# Mutating a minibinder against a photosynthetic cytochrome subunit

The target was the photosynthetic reaction center cytochrome c subunit from an Acidobacteriota bacterium.

Target sequence: MRLALVSGLALLLGCSGSAPPPRTAAASAEPANTPTSVAPDATPTAPRAALLQNPNQEFNDRVATAIADRIAGRENEPAEQVFRNIQSLKGTAAGRLVRIMNMGYSRALGVSCYHCHVSHDYSSDDKRQKRAAREMIAMNKTINDRLRSLQNLEGKPEEKFVNCTTCHRGQVDPNAGLQ

Starting binder: MKKSSPEDVYLELYKKLYKKAEKLFKKEGLSLKDLKNFMKFMDDQIGKNPELLGNVSDEELEKYVKEFLK

Co-folded model of the target and the binder:
Amino acid sequence: MRLALVSGLALLLGCSGSAPPPRTAAASAEPANTPTSVAPDATPTAPRAALLQNPNQEFNDRVATAIADRIAGRENEPAEQVFRNIQSLKGTAAGRLVRIMNMGYSRALGVSCYHCHVSHDYSSDDKRQKRAAREMIAMNKTINDRLRSLQNLEGKPEEKFVNCTTCHRGQVDPNAGLQ
Amino acid sequence: MKKSSPEDVYLELYKKLYKKAEKLFKKEGLSLKDLKNFMKFMDDQIGKNPELLGNVSDEELEKYVKEFLK
Repeated sequence: MRLALVSGLALLLGCSGSAPPPRTAAASAEPANTPTSVAPDATPTAPRAALLQNPNQEFNDRVATAIADRIAGRENEPAEQVFRNIQSLKGTAAGRLVRIMNMGYSRALGVSCYHCHVSHDYSSDDKRQKRAAREMIAMNKTINDRLRSLQNLEGKPEEKFVNCTTCHRGQVDPNAGLQ
Repeated sequence: MKKSSPEDVYLELYKKLYKKAEKLFKKEGLSLKDLKNFMKFMDDQIGKNPELLGNVSDEELEKYVKEFLK
């Protein structure tokens, strides 16, 4: 039984000197909601590969192209002046709305346009899935408002966001494959 | 009068499907009151497989009618 307690001075003969230069690249964050068109240039592979696997994408592209052709010359008008019953995306350019529906919503959920839209009347609210999408859009805005107000996360507040793909990952049920 | 919005790009295919379903309902002695509800059921099927609008055979349509009536 012997107690020996000695405070030792640690001598660090360390590398003094060259710190690597600081990183200067701020990730380009779009203001507002993140468009899915911002390529994840530094992102490895998995999320992009999942988005590219929407089995309805070729069909949806045909629909989007057909609509774009019919609105040629009006692409920059507010969507509510070009299309009927626009609620969530009022003020969005008509051409951009078509791209958001195709590349932002339907691809994010892995669905066709007709999962949400009545095929003969896009303005109809008869499909539950269309009404639910409006609720999801409103919830996503609320989540992003709260996310950008958090105080204890790393990184810039404007880089803090989620979108439809973040939760849905190309599937209607965001829990699919996690059970 | 006839209000065709630019987003309704497959309205004419839907009309063809409706006529085909109506013809089948008459042939089978089914109520035309049920045709409206059957077309809502078909809207859900088109949501799962959008190519049905232009590509449903008479035989496939009969199968959907049987499923609807269960």

All structures and effects on binding described here were computed, not measured in an experiment.

## 1. Positions 11 and 14

Mutating the binder from L to E at position 11 and Y to V at position 14 left predicted binding essentially unchanged, so the starting design remained the reference. Both helical residues had rested against target H120. E11 only grazed it, while V14 contacted target S119 and H120, suggesting that a smaller nonpolar side chain could serve there.

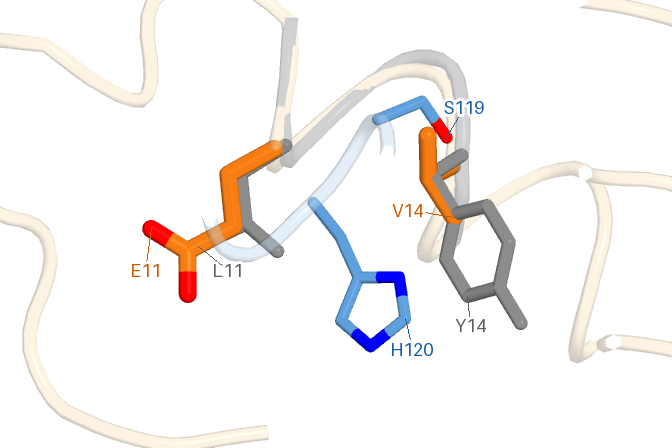
Positions 11 (L to E) and 14 (Y to V) near target S119 and H120, with old side chains gray, new ones orange and target residues blue. Each close-up shows one of several predicted models, with close polar atoms joined by dashes; the text counts only contacts that most of the models share.

## 2. Positions 5, 6 and 8

With S to R at position 5, P to E at position 6 and D to F at position 8, the variant greatly underperformed in silico. These loop residues had contacted target R84 (from S5), R70, I71 and F83 (from P6), and the Y122 backbone (from D8). No reliable pose emerged, and no single mutation could be blamed.

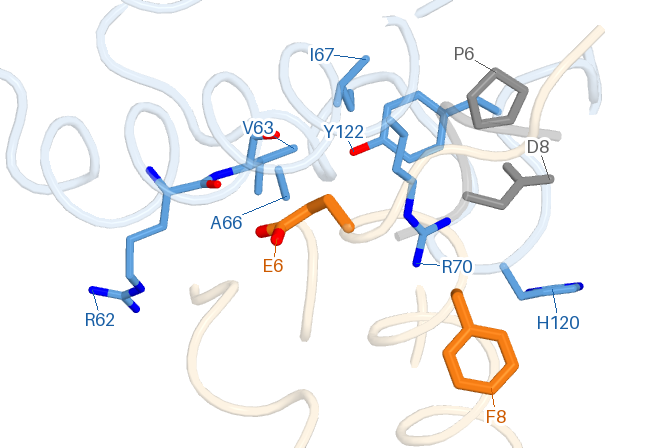
Positions 6 (P to E) and 8 (D to F), overlaid on the earlier pose near target R70, H120 and Y122.

## 3. Position 7

E to Y at position 7 was predicted to bind far worse. The glutamate had lain against target F83 and Y122 and hydrogen-bonded to the R84 backbone. Tyrosine kept F83 but turned toward R70, I71, R74 and V82, while binder P6 lost R70 and I71. The ring probably displaced its neighbor while abandoning a useful anchor.

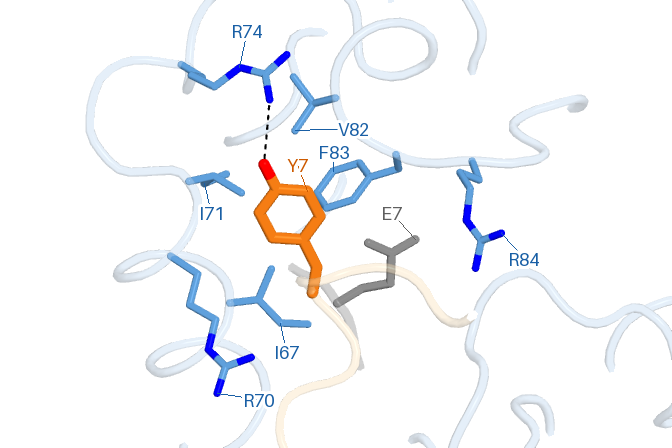
Position 7 (E to Y) among target R70, I71, R74, V82 and F83.

## 4. Positions 14 and 53

The modelled interface deteriorated sharply with Y to N at position 14 and L to W at position 53. The original residues had touched target H120 and Y114, respectively, and the variant could not be placed with confidence. Lost nonpolar surface at 14 or excess bulk at 53 could have been responsible.

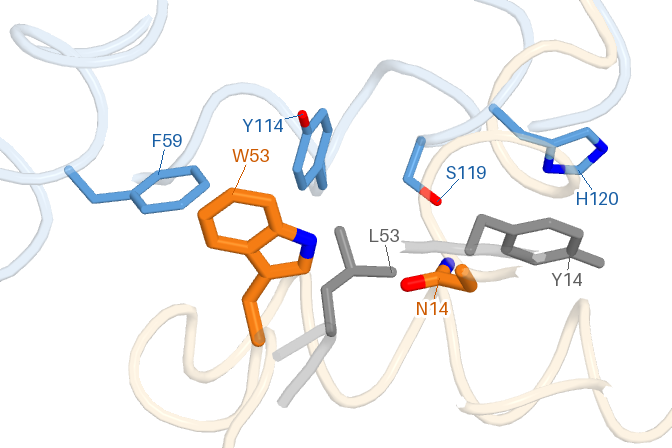
Positions 14 (Y to N) and 53 (L to W), overlaid on the earlier pose near target F59, Y114 and H120.

## 5. Positions 6 and 10

P to K at position 6 with Y to R at position 10 was computed to be unfavorable. The binder shifted, and K6 retained none of proline's contacts. R10 kept target Y114 and reached Y122 and the S119 backbone, but left F59 and V63. Charged side chains may have suited these largely nonpolar patches poorly.

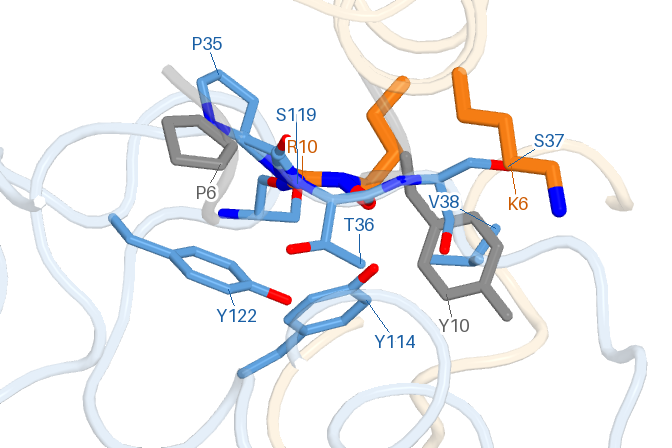
Positions 6 (P to K) and 10 (Y to R), with target P35 to V38, Y114, S119 and Y122.

## 6. Positions 6 and 10

A variant carrying P to A at position 6 and Y to F at position 10 underperformed in silico. Phenylalanine preserved tyrosine's contacts with target F59, V63 and Y114, whereas alanine only brushed I67, R70 and I71. That pointed to the missing proline, although the mutations were not separated.

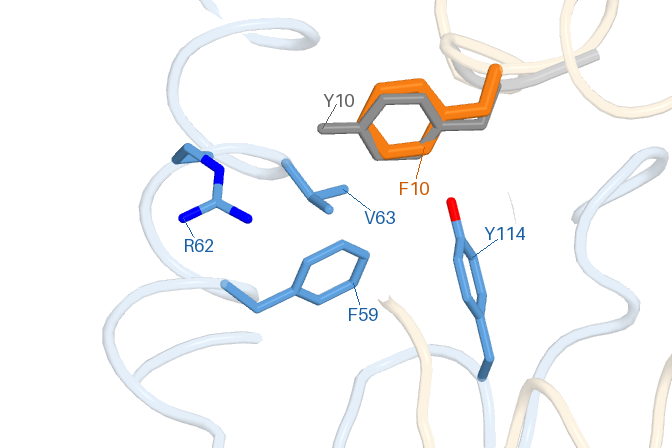
Position 10 (Y to F) beside target F59, V63 and Y114.

## 7. Positions 8 and 14

D to E at position 8 and Y to N at position 14 were predicted to destabilize the complex severely. No dependable pose remained. Glutamate preserved the negative charge that had sat near target D121, and asparagine removed the ring against target H120. N14 had now appeared in two such variants, making it suspect, though never tested alone.

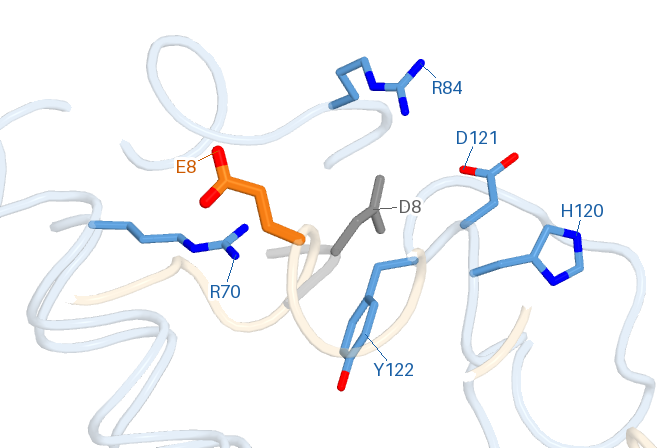
Position 8 (D to E), overlaid on the earlier pose near target R84, D121 and Y122.

## 8. Positions 48 and 51

Predicted binding was much worse after K to I at position 48 and E to A at position 51. Binder K48 had made no stable contact, and isoleucine merely skimmed target N56. Alanine lost the salt bridge to target R62 and offered nothing in exchange, which may explain why the binder shifted.

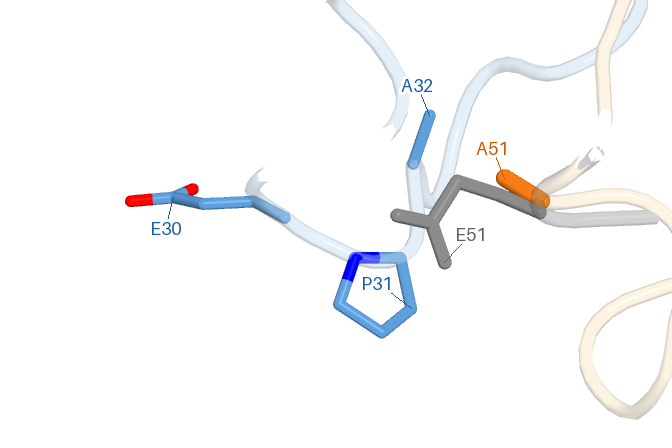
Position 51 (E to A), with the old binder overlaid on the new pose, near target E30, P31 and A32.

## 9. Positions 3 and 43

Combining K to R at position 3 with D to N at position 43 was computed to be highly unfavorable. The pose became uncertain. Binder K3 had scarcely reached target R84, and binder D43 had bonded to target K127 through its own backbone. Asparagine could also make that bond, so the contacts left the result unexplained.

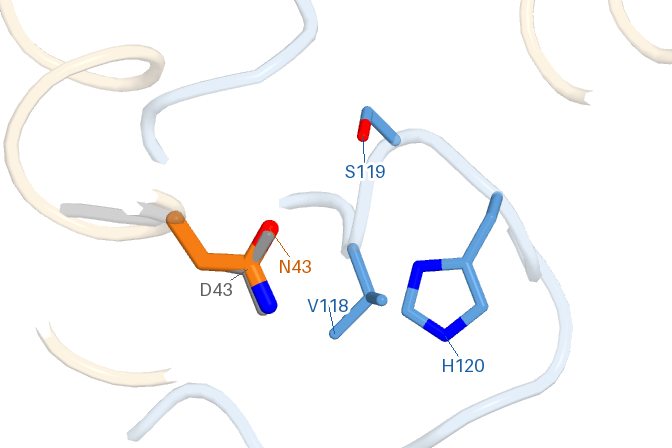
Position 43 (D to N), overlaid on the earlier pose near target V118, S119 and H120.

## 10. Position 3

K to R at position 3 alone performed about as well as the reference in silico and was not kept. Losing the faint contact with target R84 apparently mattered little. This implicated N43 in the previous variant, perhaps because aspartate's charge complemented nearby target K127.

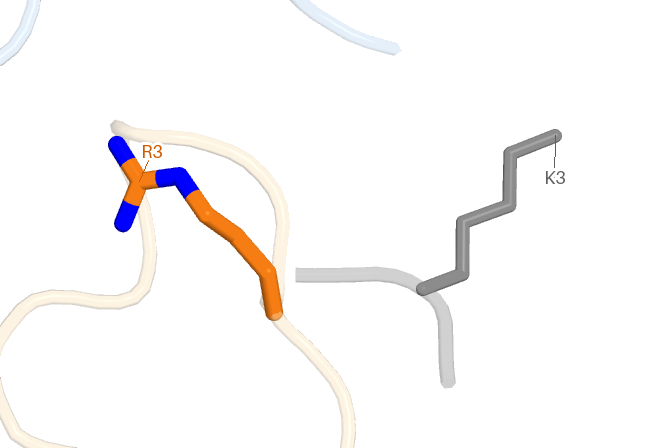
Position 3 (K to R), with the old binder overlaid on the new pose and no target residue close enough to draw.

## 11. Positions 8 and 53

D to N at position 8 with L to I at position 53 was predicted to bind better, and this variant became the reference. Asparagine kept the bond to the target's Y122 backbone and settled against H120 and D121, plausibly because it no longer repelled D121. I53 gave up target Y114 and only grazed S119, while binder D43 gained contacts with V118 and S119. Charge relief was the likeliest explanation, but was not isolated.

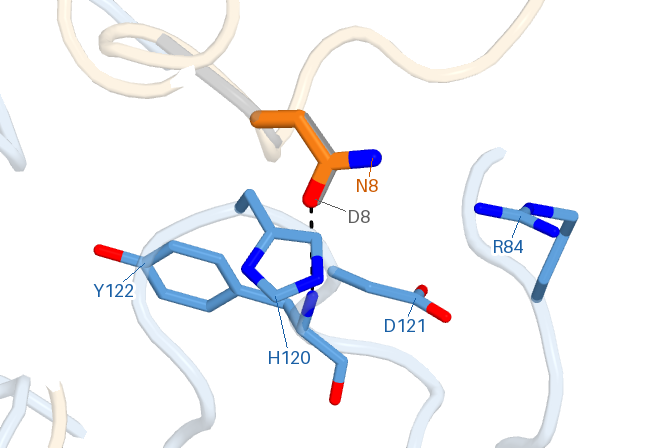
Position 8 (D to N) beside target H120, D121 and Y122.

## 12. Position 6

P to Q at position 6 underperformed the new reference in silico. Glutamine still touched target I71 and hydrogen-bonded to R74 and the R70 backbone, but lost F83. As the earlier replacements had hinted, proline's compact, rigid ring seemed to suit this site better than added polar contacts.

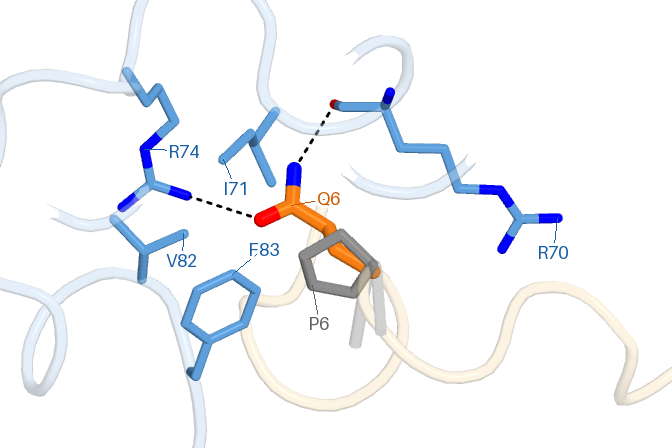
Position 6 (P to Q) near target R70, I71, R74 and F83.

## 13. Position 9

V to Y at position 9 made the modelled interface deteriorate greatly. Valine had nestled against A66, I67 and R70 on a target helix. Tyrosine yielded no trustworthy pose, possibly because it was too large for that space.

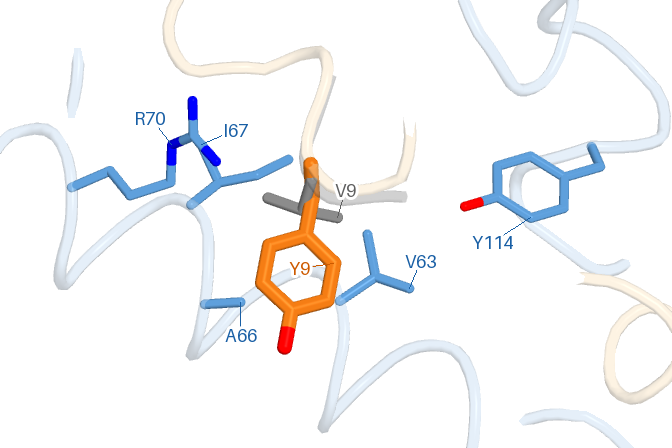
Position 9 (V to Y) near target A66, I67 and R70.

## 14. Positions 2, 15 and 51

Together, K to I at position 2, K to E at position 15 and E to W at position 51 were predicted to stabilize the complex, and all were carried forward. Positions 2 and 15 made no lasting target contact before or after. W51 traded the salt bridge for packing against target E58, F59 and R62, and the backbones of binder N8 and V9 gained bonds to R70. Tryptophan's broad face probably supplied what alanine had lacked, though its partner mutations may have contributed.

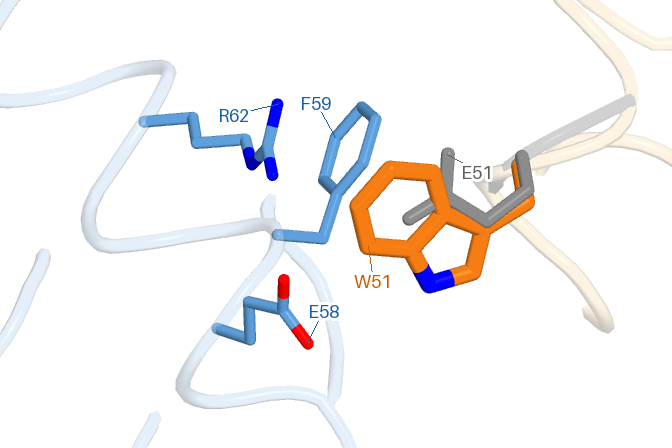
Position 51 (E to W) against target E58, F59 and R62.

## 15. Position 9

With V to E at position 9, the variant was predicted to bind much worse than the updated reference. Valine had contacted target V63, A66, I67 and R70, and its replacement left the pose unresolved. Despite the positive R70 nearby, a charge probably fitted this mostly hydrophobic site badly.

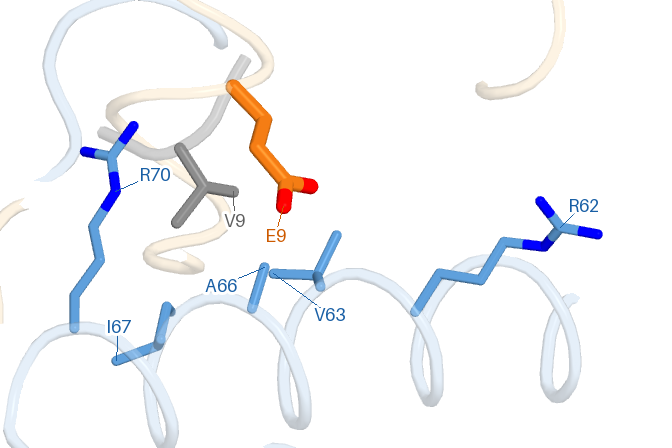
Position 9 (V to E), overlaid on the earlier pose near target V63, A66, I67 and R70.

## 16. Position 7

E to R at position 7 was computed to be strongly unfavorable. Arginine lost target F83, Y122 and the R84 backbone, making only glancing contact with R70 as the binder shifted. Nearby target arginines may have repelled it, but tyrosine had also fared badly, so losing glutamate's particular fit was the shared explanation.

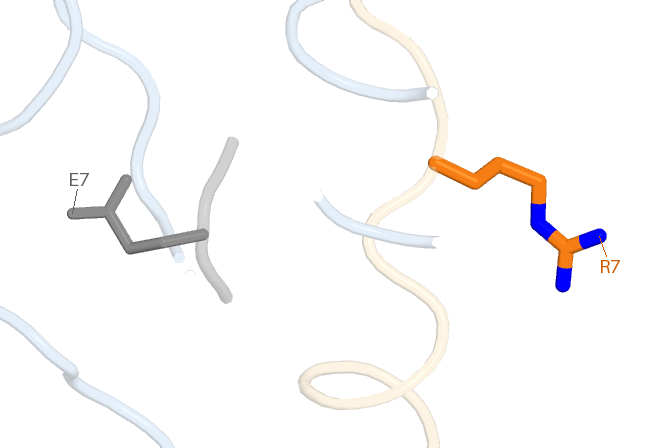
Position 7 (E to R), with the old binder overlaid on the new pose and no target residue near enough to show.

## 17. Position 10

Y to H at position 10 outperformed the reference in silico and was kept. In the reference, tyrosine had touched target F59 and V63 but no longer Y114. Histidine kept F59, left V63, and both packed against and hydrogen-bonded to Y114. This smaller polar ring apparently outweighed losses elsewhere, including the bond from binder S5 to target R84.

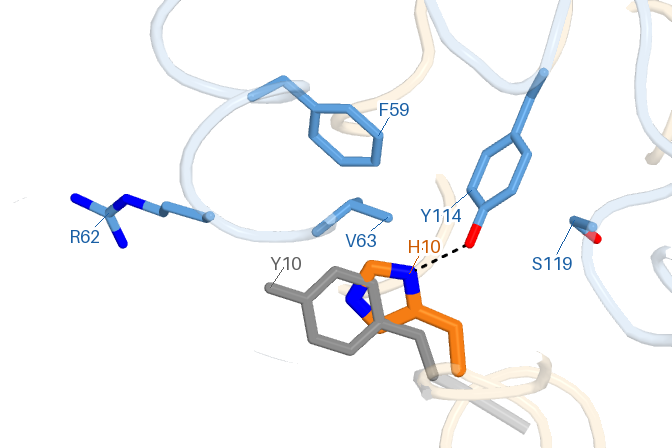
Position 10 (Y to H) near target F59, V63 and Y114.

## What the target favored

The last variant was the best overall, predicted to bind far better than the starting design, with a confidently modelled interface. It carried I2, N8, H10, E15, W51 and I53.

Final binder: MIKSSPENVHLELYEKLYKKAEKLFKKEGLSLKDLKNFMKFMDDQIGKNPWLIGNVSDEELEKYVKEFLK

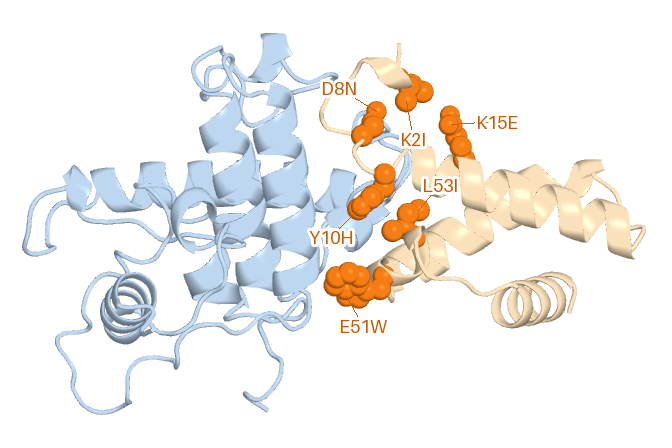
The final complex, with the target pale blue, the binder pale orange and side chains that differ from the start as orange spheres.

The predictions favored a closely fitted binder loop at positions 6 to 10. This meant proline at 6 against target I71 and F83, glutamate at 7 reaching the R84 backbone, and a small hydrophobic residue at 9 against A66 and I67. Position 8 appeared to need a neutral hydrogen-bonding side chain near target D121, and position 10 did best with histidine beside F59 and Y114.

Beyond the loop, the predictions favored aspartate at binder position 43 near target S119 and, on evidence from combined mutations, a large aromatic at 51 over E58, F59 and R62 and nonpolar contact from 14 to H120. Binder I46, P50 and I53 completed the packing around target F59 and Y114.

The computed results argued against replacing binder P6 or E7, putting bulk or charge at 9, and, less directly, neutralizing D43 or leaving a negative charge at 8.